The starting design is a 63-residue minibinder that rests its β-strands against a Surface-adhesin protein E-like domain-containing protein from Burkholderiaceae.

Target sequence: MMKTRLKLLITCLFTLSSSFAFGAWDELGSNEFITVLIDKSSIKKSGDKVQVLSMLDLKKPGVEPKTKSPVNSIIGLNEYHCGQVQYRPLEVKFMSGKRGTGKVVEDIKTPDSSFEAIASGDWPAGVYNLACRPN

Starting binder sequence: QNISYFLYVEEDPETGVFYIEFYKKISDSSSDEEDIAPIAFWDEDKGEYRYYKDGKIKKFEEQ

A model of the two together, with the target as the first chain:
Amino acid sequence: MMKTRLKLLITCLFTLSSSFAFGAWDELGSNEFITVLIDKSSIKKSGDKVQVLSMLDLKKPGVEPKTKSPVNSIIGLNEYHCGQVQYRPLEVKFMSGKRGTGKVVEDIKTPDSSFEAIASGDWPAGVYNLACRPN
Amino acid sequence: QNISYFLYVEEDPETGVFYIEFYKKISDSSSDEEDIAPIAFWDEDKGEYRYYKDGKIKKFEEQ
Repeated sequence: MMKTRLKLLITCLFTLSSSFAFGAWDELGSNEFITVLIDKSSIKKSGDKVQVLSMLDLKKPGVEPKTKSPVNSIIGLNEYHCGQVQYRPLEVKFMSGKRGTGKVVEDIKTPDSSFEAIASGDWPAGVYNLACRPN
Repeated sequence: QNISYFLYVEEDPETGVFYIEFYKKISDSSSDEEDIAPIAFWDEDKGEYRYYKDGKIKKFEEQ
């Protein structure tokens, strides 16, 4: 009966087809609460400024208090002033899933943001060091 | 007028609860801070969700 052979082939195909690559996101570091990631392909330099996507991936699930929606990762488009060691957010997305997956819980655009200093030990410092690196 | 946006990720040293908040501050008025997206986290010791609001870690209260 050919159906028995087909079942075995389908099983093998399922295991082969479940591979996912996290090619867009490189880990920069973590502590017991978050992992900081960068999308190196998103780096856009313009003079002494650079725009780049980064992510805070939460190790514990959070909740947005008004909607009760789960939040498991935060994706930011940020602009860095490389010479001044400053950054500003341009857009912040709160995602329901880990690693930038799931639904967009909130999407907040902040084109009016001012540049602020990057404090030592804050999460943007690692992104700054990579995104502002000379070629 | 400058508008600053802050995304904080901090641990409360007294409780060990981590918190994340996103807020804006208008430089002309320090009393005009606005929480944009406060995020609550489960506190194992108290058995409740808690979040950072108005400079303090508070119990999340249902609306």

All structures and binding outcomes described here are computed; none comes from a measurement.

Backbone hydrogen bonds join binder Ile3 to target Ser114 and binder Ala40 to target Val63. Along the binder's first strand, Tyr5 lies against target Pro89 and a nearby loop, while Leu7 meets target Leu56 and Trp123. Binder Phe18, Ile20, Phe22, Ile39 and Phe41 cover a largely nonpolar surface that includes target Phe33, Leu58 and Phe94. Each candidate mutates the baseline, the best binder so far, which at first is the starting design.

Would the binder bind better or worse after Tyr49Pro?

Result: Worse, by prediction. Tyr49, in the binder's fourth strand, leans on target Val63, whereas proline keeps no lasting contact. Proline also lacks a backbone NH and suits strands poorly, so it may disturb the sheet as well. The baseline stays.

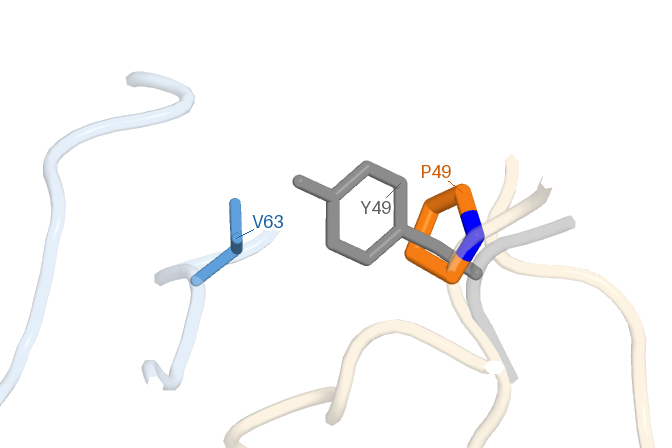
Tyr49Pro beside target Val63, with the old side chain gray, the new one orange and target residues blue. Each close-up shows one of several predicted models, with close polar atoms joined by dashes; the discussion ignores those that don't recur across predictions.

What's the likely effect of Phe22Leu?

Result: A predicted loss in binding, so Phe22 remains. From the binder's second strand, its ring covers target Val92, Phe94 and Ile108. With leucine, the binder cannot be placed reliably. Leucine is also hydrophobic, which suggests that this patch needs the ring's size or flat shape.

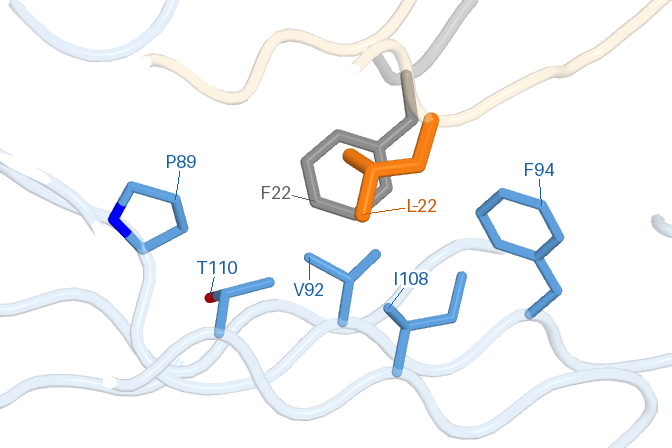
Phe22Leu with target Pro89, Val92, Phe94, Ile108 and Thr110.

Does Phe6Tyr give the target a stronger partner than the baseline?

Result: No, an equivalent one is predicted. Either ring at this first-strand position rests against target Glu116, and tyrosine adds a hydrogen bond to it. That bond may only repay the cost of displacing water. The mutation is not carried forward.

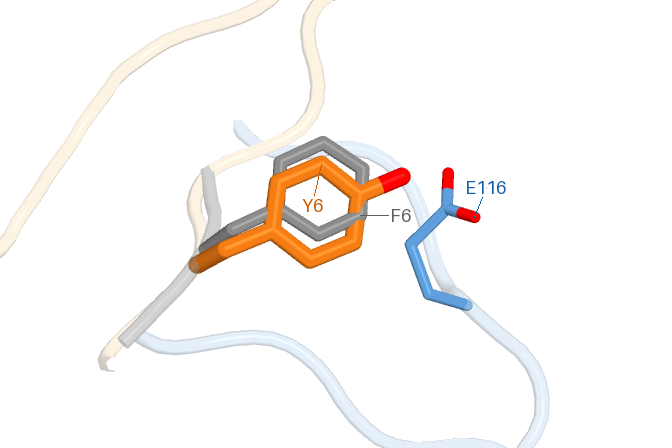
Phe6Tyr beside target Glu116.

Would Ile39Trp be a gain or a loss for binding?

Result: A loss, as modelled. Ile39, in the binder's third strand, fits against target Gly62, Glu64, Val71 and Phe94. Tryptophan keeps Glu64 and Phe94 but trades the others for target Val63, Val105 and Glu106. The binder shifts, its Leu7 losing packing against target Trp123 and its Phe41 against target Leu58 and Pro61. The indole seems too bulky, and Ile39 stays.

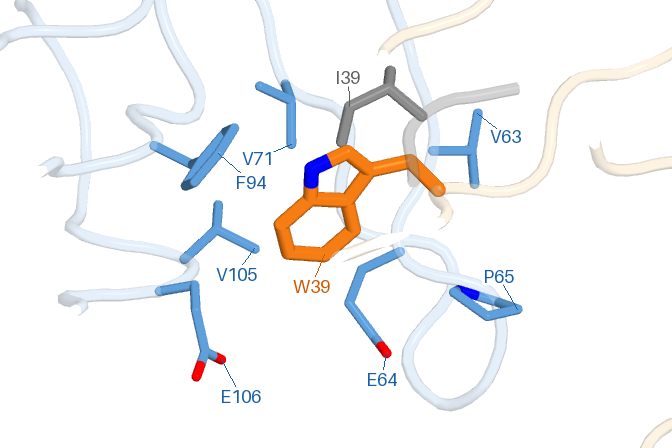
Ile39Trp among target Val63, Glu64, Val71, Phe94, Val105 and Glu106.

Does Glu62Arg damage the interface?

Result: Yes, predicted binding suffers. Glu62, in the binder's tail, only grazes target Lys68. Arginine finds no stable partner, and the binder sits differently. Reversing the charge near a lysine could be unfavorable, though so faint a contact hardly explains the move. The baseline is unchanged.

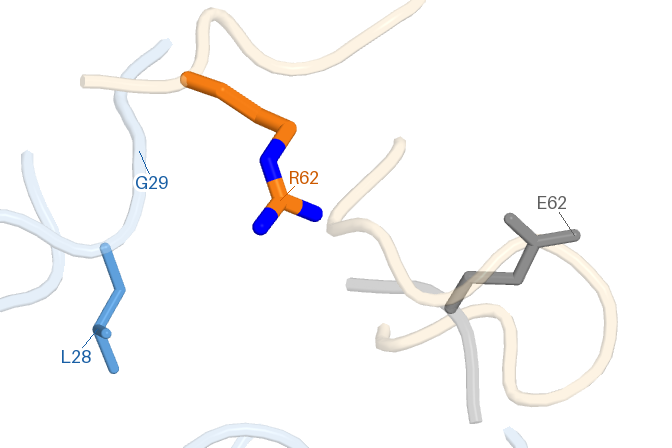
Glu62Arg with target Leu28 and Gly29, the old binder superimposed on the new pose.

Would binding be better or worse after Phe18Lys?

Result: Far worse, according to the prediction. Phe18, in the binder's second strand, lies against target Phe33, and the lysine candidate has no dependable placement. A flexible, charged side chain is probably a poor substitute for this pairing of aromatic rings. Phe18 is retained.

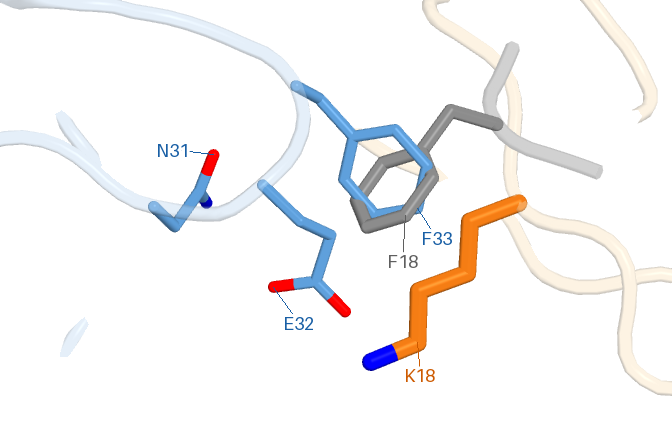
Phe18Lys near target Asn31, Glu32 and Phe33.

What is Ala40Pro likely to do?

Result: It is expected to weaken binding and is set aside. Binder Ala40 ties the third strand to target Val63, backbone to backbone. With proline, the arrangement of the complex is uncertain. Its ring adds bulk and removes the backbone NH, either of which could spoil that close pairing.

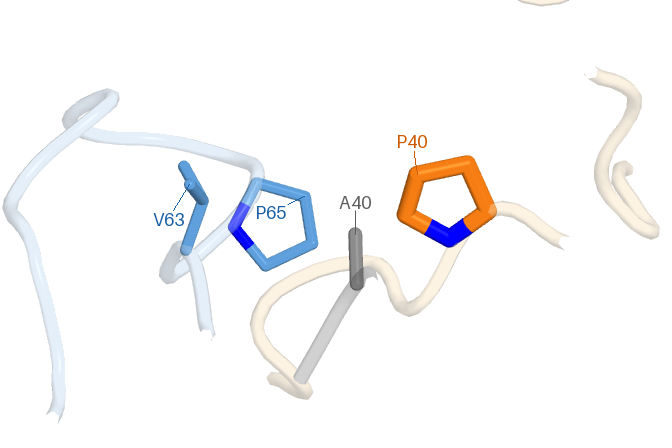
Ala40Pro with target Val63 and Pro65, the candidate superimposed on the earlier design's pose.

Does Ile3Leu make the binder a stronger partner?

Result: No, a far weaker one is predicted. Ile3, in the binder's first strand, hydrogen-bonds through its backbone to target Ser114, while the leucine candidate yields no trustworthy pose. Those bonds do not explain the result, since leucine could make them too. Possibly the β-branched isoleucine holds the strand in shape better. Ile3 stays.

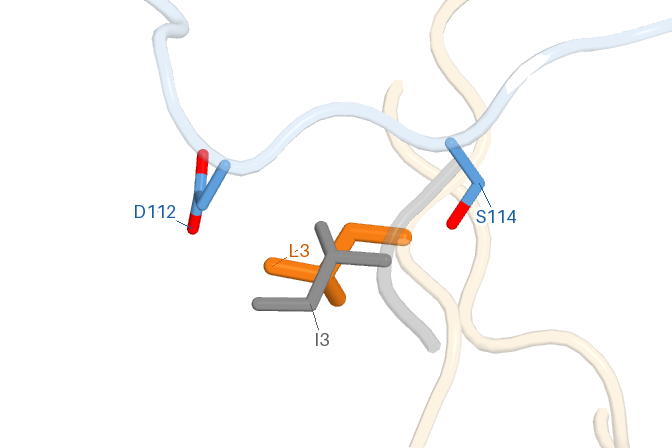
Ile3Leu beside target Asp112 and Ser114.

Is Phe60Leu a gain or a loss for binding to the target?

Result: A large predicted gain. Phe60, in a loop near the binder's end, touches target Pro65 and Lys68. Leucine keeps both and also reaches target Val63, so the smaller branched side chain may nestle more closely than the ring. This candidate becomes the baseline.

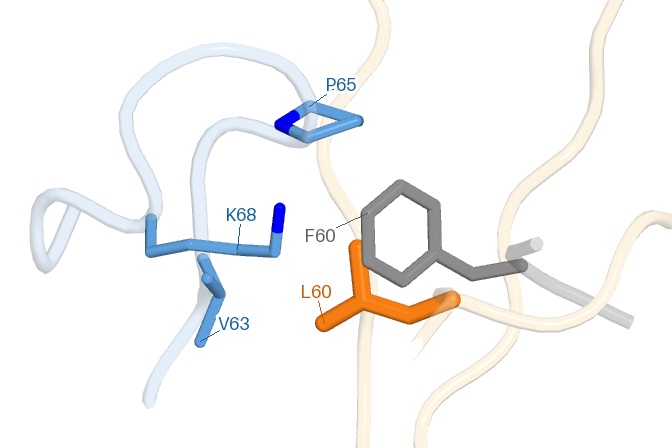
Phe60Leu with target Val63, Pro65 and Lys68.

Does adding Phe41Tyr harm the interface?

Result: Yes, binding is expected to suffer. In the baseline, third-strand Phe41 contacts target Phe33, Leu58, Lys60, Pro61 and Gly62. Tyrosine hydrogen-bonds to the backbone of target Lys60 but lets go of Pro61 and Gly62. That lost packing appears to outweigh both the bond and a new contact between binder Phe18 and target Ile34. Phe41 is kept.

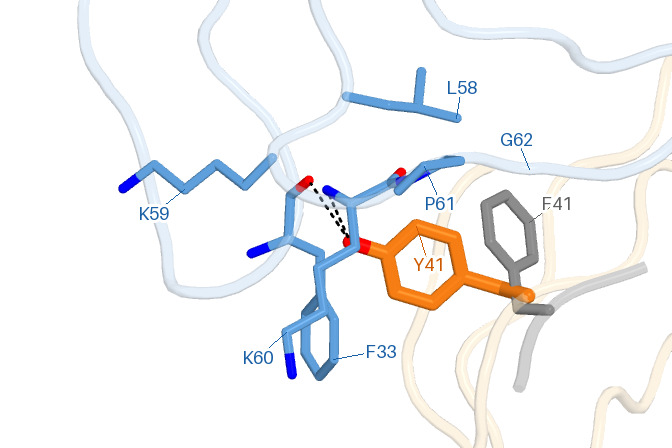
Phe41Tyr with target Phe33 and the stretch from Leu58 to Gly62.

Would the binder bind better or worse with Tyr8Lys?

Result: Better, as computed. Tyr8, in the binder's first strand, has no persistent contact with the target, whereas lysine forms a salt bridge with target Asp122. The gain plausibly comes from giving an idle position a complementary charge. Tyr8Lys/Phe60Leu is now the baseline.

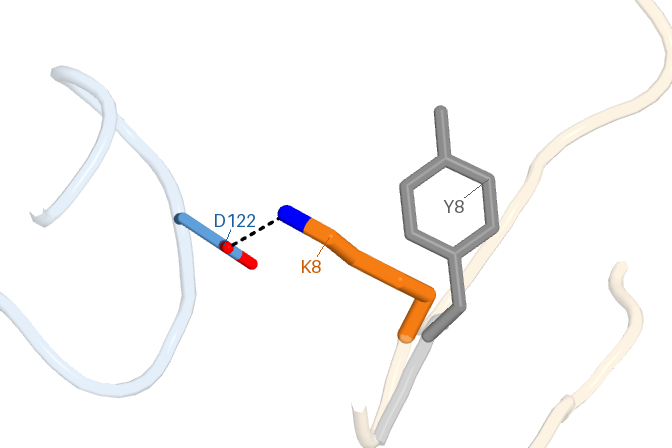
Tyr8Lys beside target Asp122.

What's the likely effect of Tyr5Leu?

Result: A large loss in predicted binding. Binder Tyr5 spans target Pro89, Thr110, Asp112 and Ser113, but leucine reaches only target Ile108 and Thr110. Binder Ile3 loses its hydrogen bonds to target Ser114, and binder Ser4 its packing against target Glu116. New contacts from binder Phe6 and Ile39 evidently do not compensate. The tyrosine seems to seat this end of the first strand, and it stays.

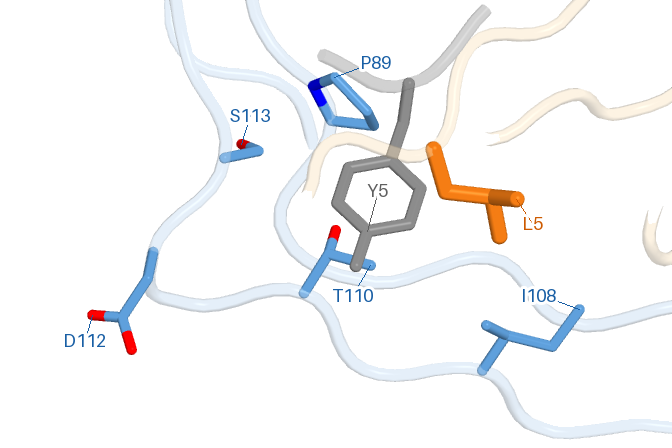
Tyr5Leu among target Pro89, Ile108, Thr110, Asp112 and Ser113.

Does Ala40Leu give the target a stronger partner than the baseline?

Result: No, a much weaker one in the model. Leucine preserves alanine's backbone bond to target Val63 and adds packing against target Val63 and Pro65. However, binder Pro38 and Tyr51 lose touch with that proline, and binder Phe41 with target Lys60. The larger side chain probably crowds out its neighbors. The baseline keeps Ala40.

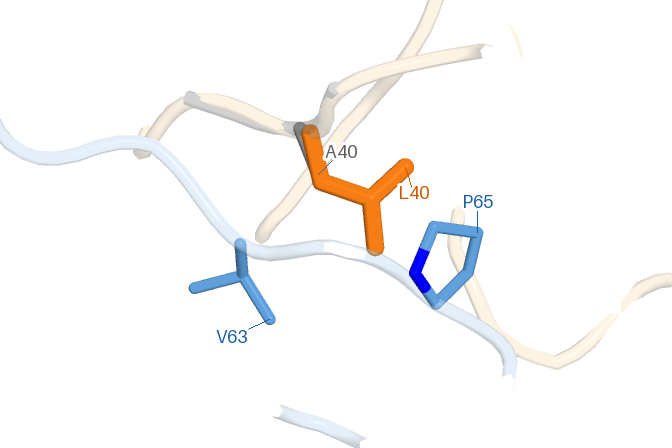
Ala40Leu beside target Val63 and Pro65.

Would Leu7Tyr be a gain or a loss?

Result: A predicted loss in binding. First-strand Leu7 sits against target Leu56, Ile74 and Trp123. Tyrosine gives up Ile74, reaches target Pro89 and Val92, and adds hydrogen bonds to target Asn78 and Tyr87. Meanwhile, binder Lys8 loses its salt bridge to target Asp122, although binder Glu11 also leaves the like-charged target Glu32. Fitting the larger, more polar ring may cost more than its contacts return, and Leu7 remains.

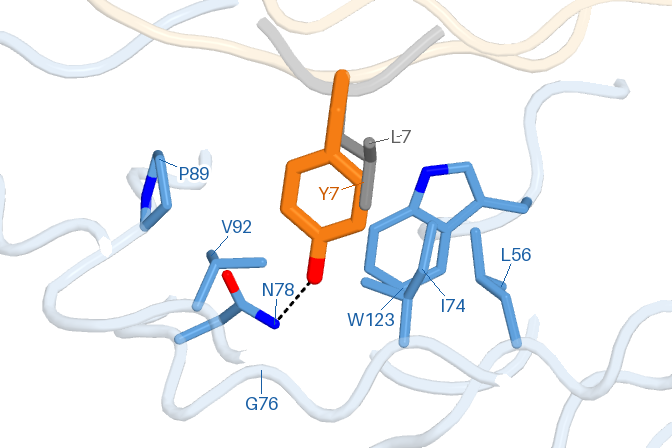
Leu7Tyr among target Leu56, Ile74, Asn78, Pro89, Val92 and Trp123.

Does Glu21Arg damage the interface?

Result: No, it is predicted to benefit binding. Neither side chain at this second-strand position holds a contact with the target. Binder Ala40 gains packing against target Val63, but the contacts offer no clear explanation. An indirect effect, such as easing the binder's negative charge, is possible. The mutation joins the baseline.

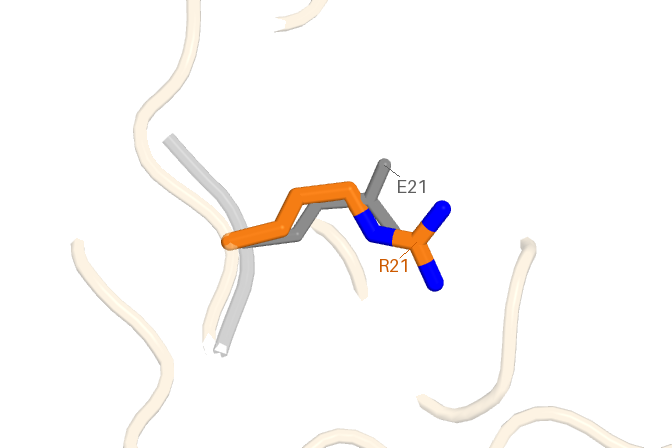
Glu21Arg, with no target residue near enough to be drawn.

Would the binder bind better or worse after Ser4Phe?

Result: Neither, predicted binding is similar. First-strand Ser4 touches and hydrogen-bonds to target Glu116. Phenylalanine lies against target Ser114 and Phe115 instead, while binder Phe22 loses contact with target Pro89. The exchange looks roughly even, and the baseline keeps Ser4.

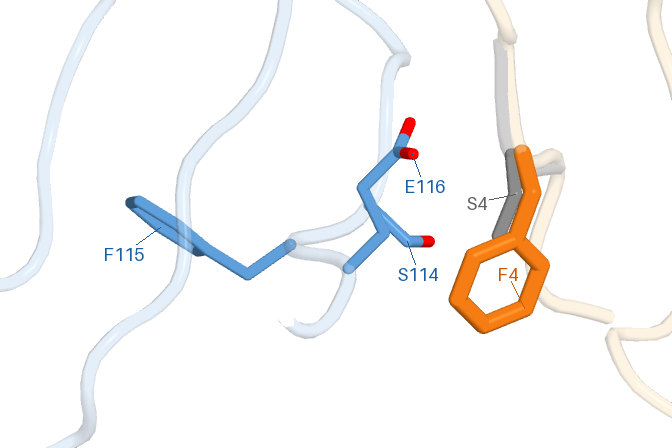
Ser4Phe with target Ser114, Phe115 and Glu116.

The best design in the series is Tyr8Lys/Glu21Arg/Phe60Leu. It is predicted to bind far better than the start, and its interface is modelled with confidence.

Final binder sequence: QNISYFLKVEEDPETGVFYIRFYKKISDSSSDEEDIAPIAFWDEDKGEYRYYKDGKIKKLEEQ

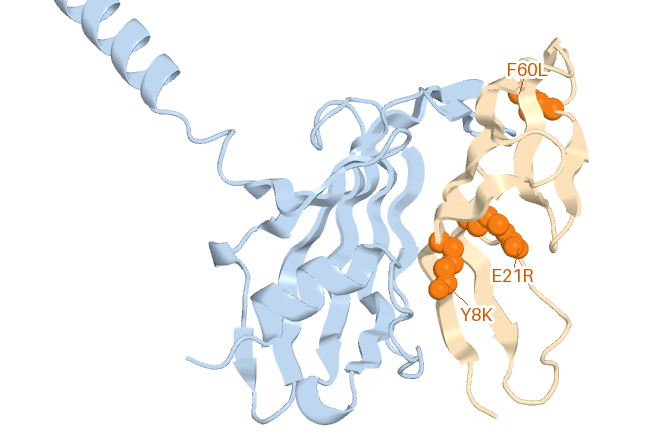
The whole final complex, with the target pale blue, the binder pale orange and the Tyr8Lys/Glu21Arg/Phe60Leu side chains as orange spheres.

What does this target want from a binder?

The predictions favor closely fitted nonpolar side chains together with backbone pairing at target Ser114 and Val63, where the binder does best with Ile3 and a small Ala40. They favor rings at binder Tyr5, Phe18, Phe22 and Phe41, facing target Pro89, Phe33, Phe94 and Leu58 respectively. Medium aliphatic side chains beat the rings tried at binder positions 7, 39 and 60. Positive charge is favored at binder position 8, opposite target Asp122, and for less clear reasons at 21, while positions 4 and 6 tolerate the mutations tried.

The predictions argue against proline at binder strand positions 40 and 49, arginine at 62, and removing the rings at 5, 18 or 22. They also disfavor extra bulk at 7, 39, 40 or 41, where new contacts come at the expense of those already in place.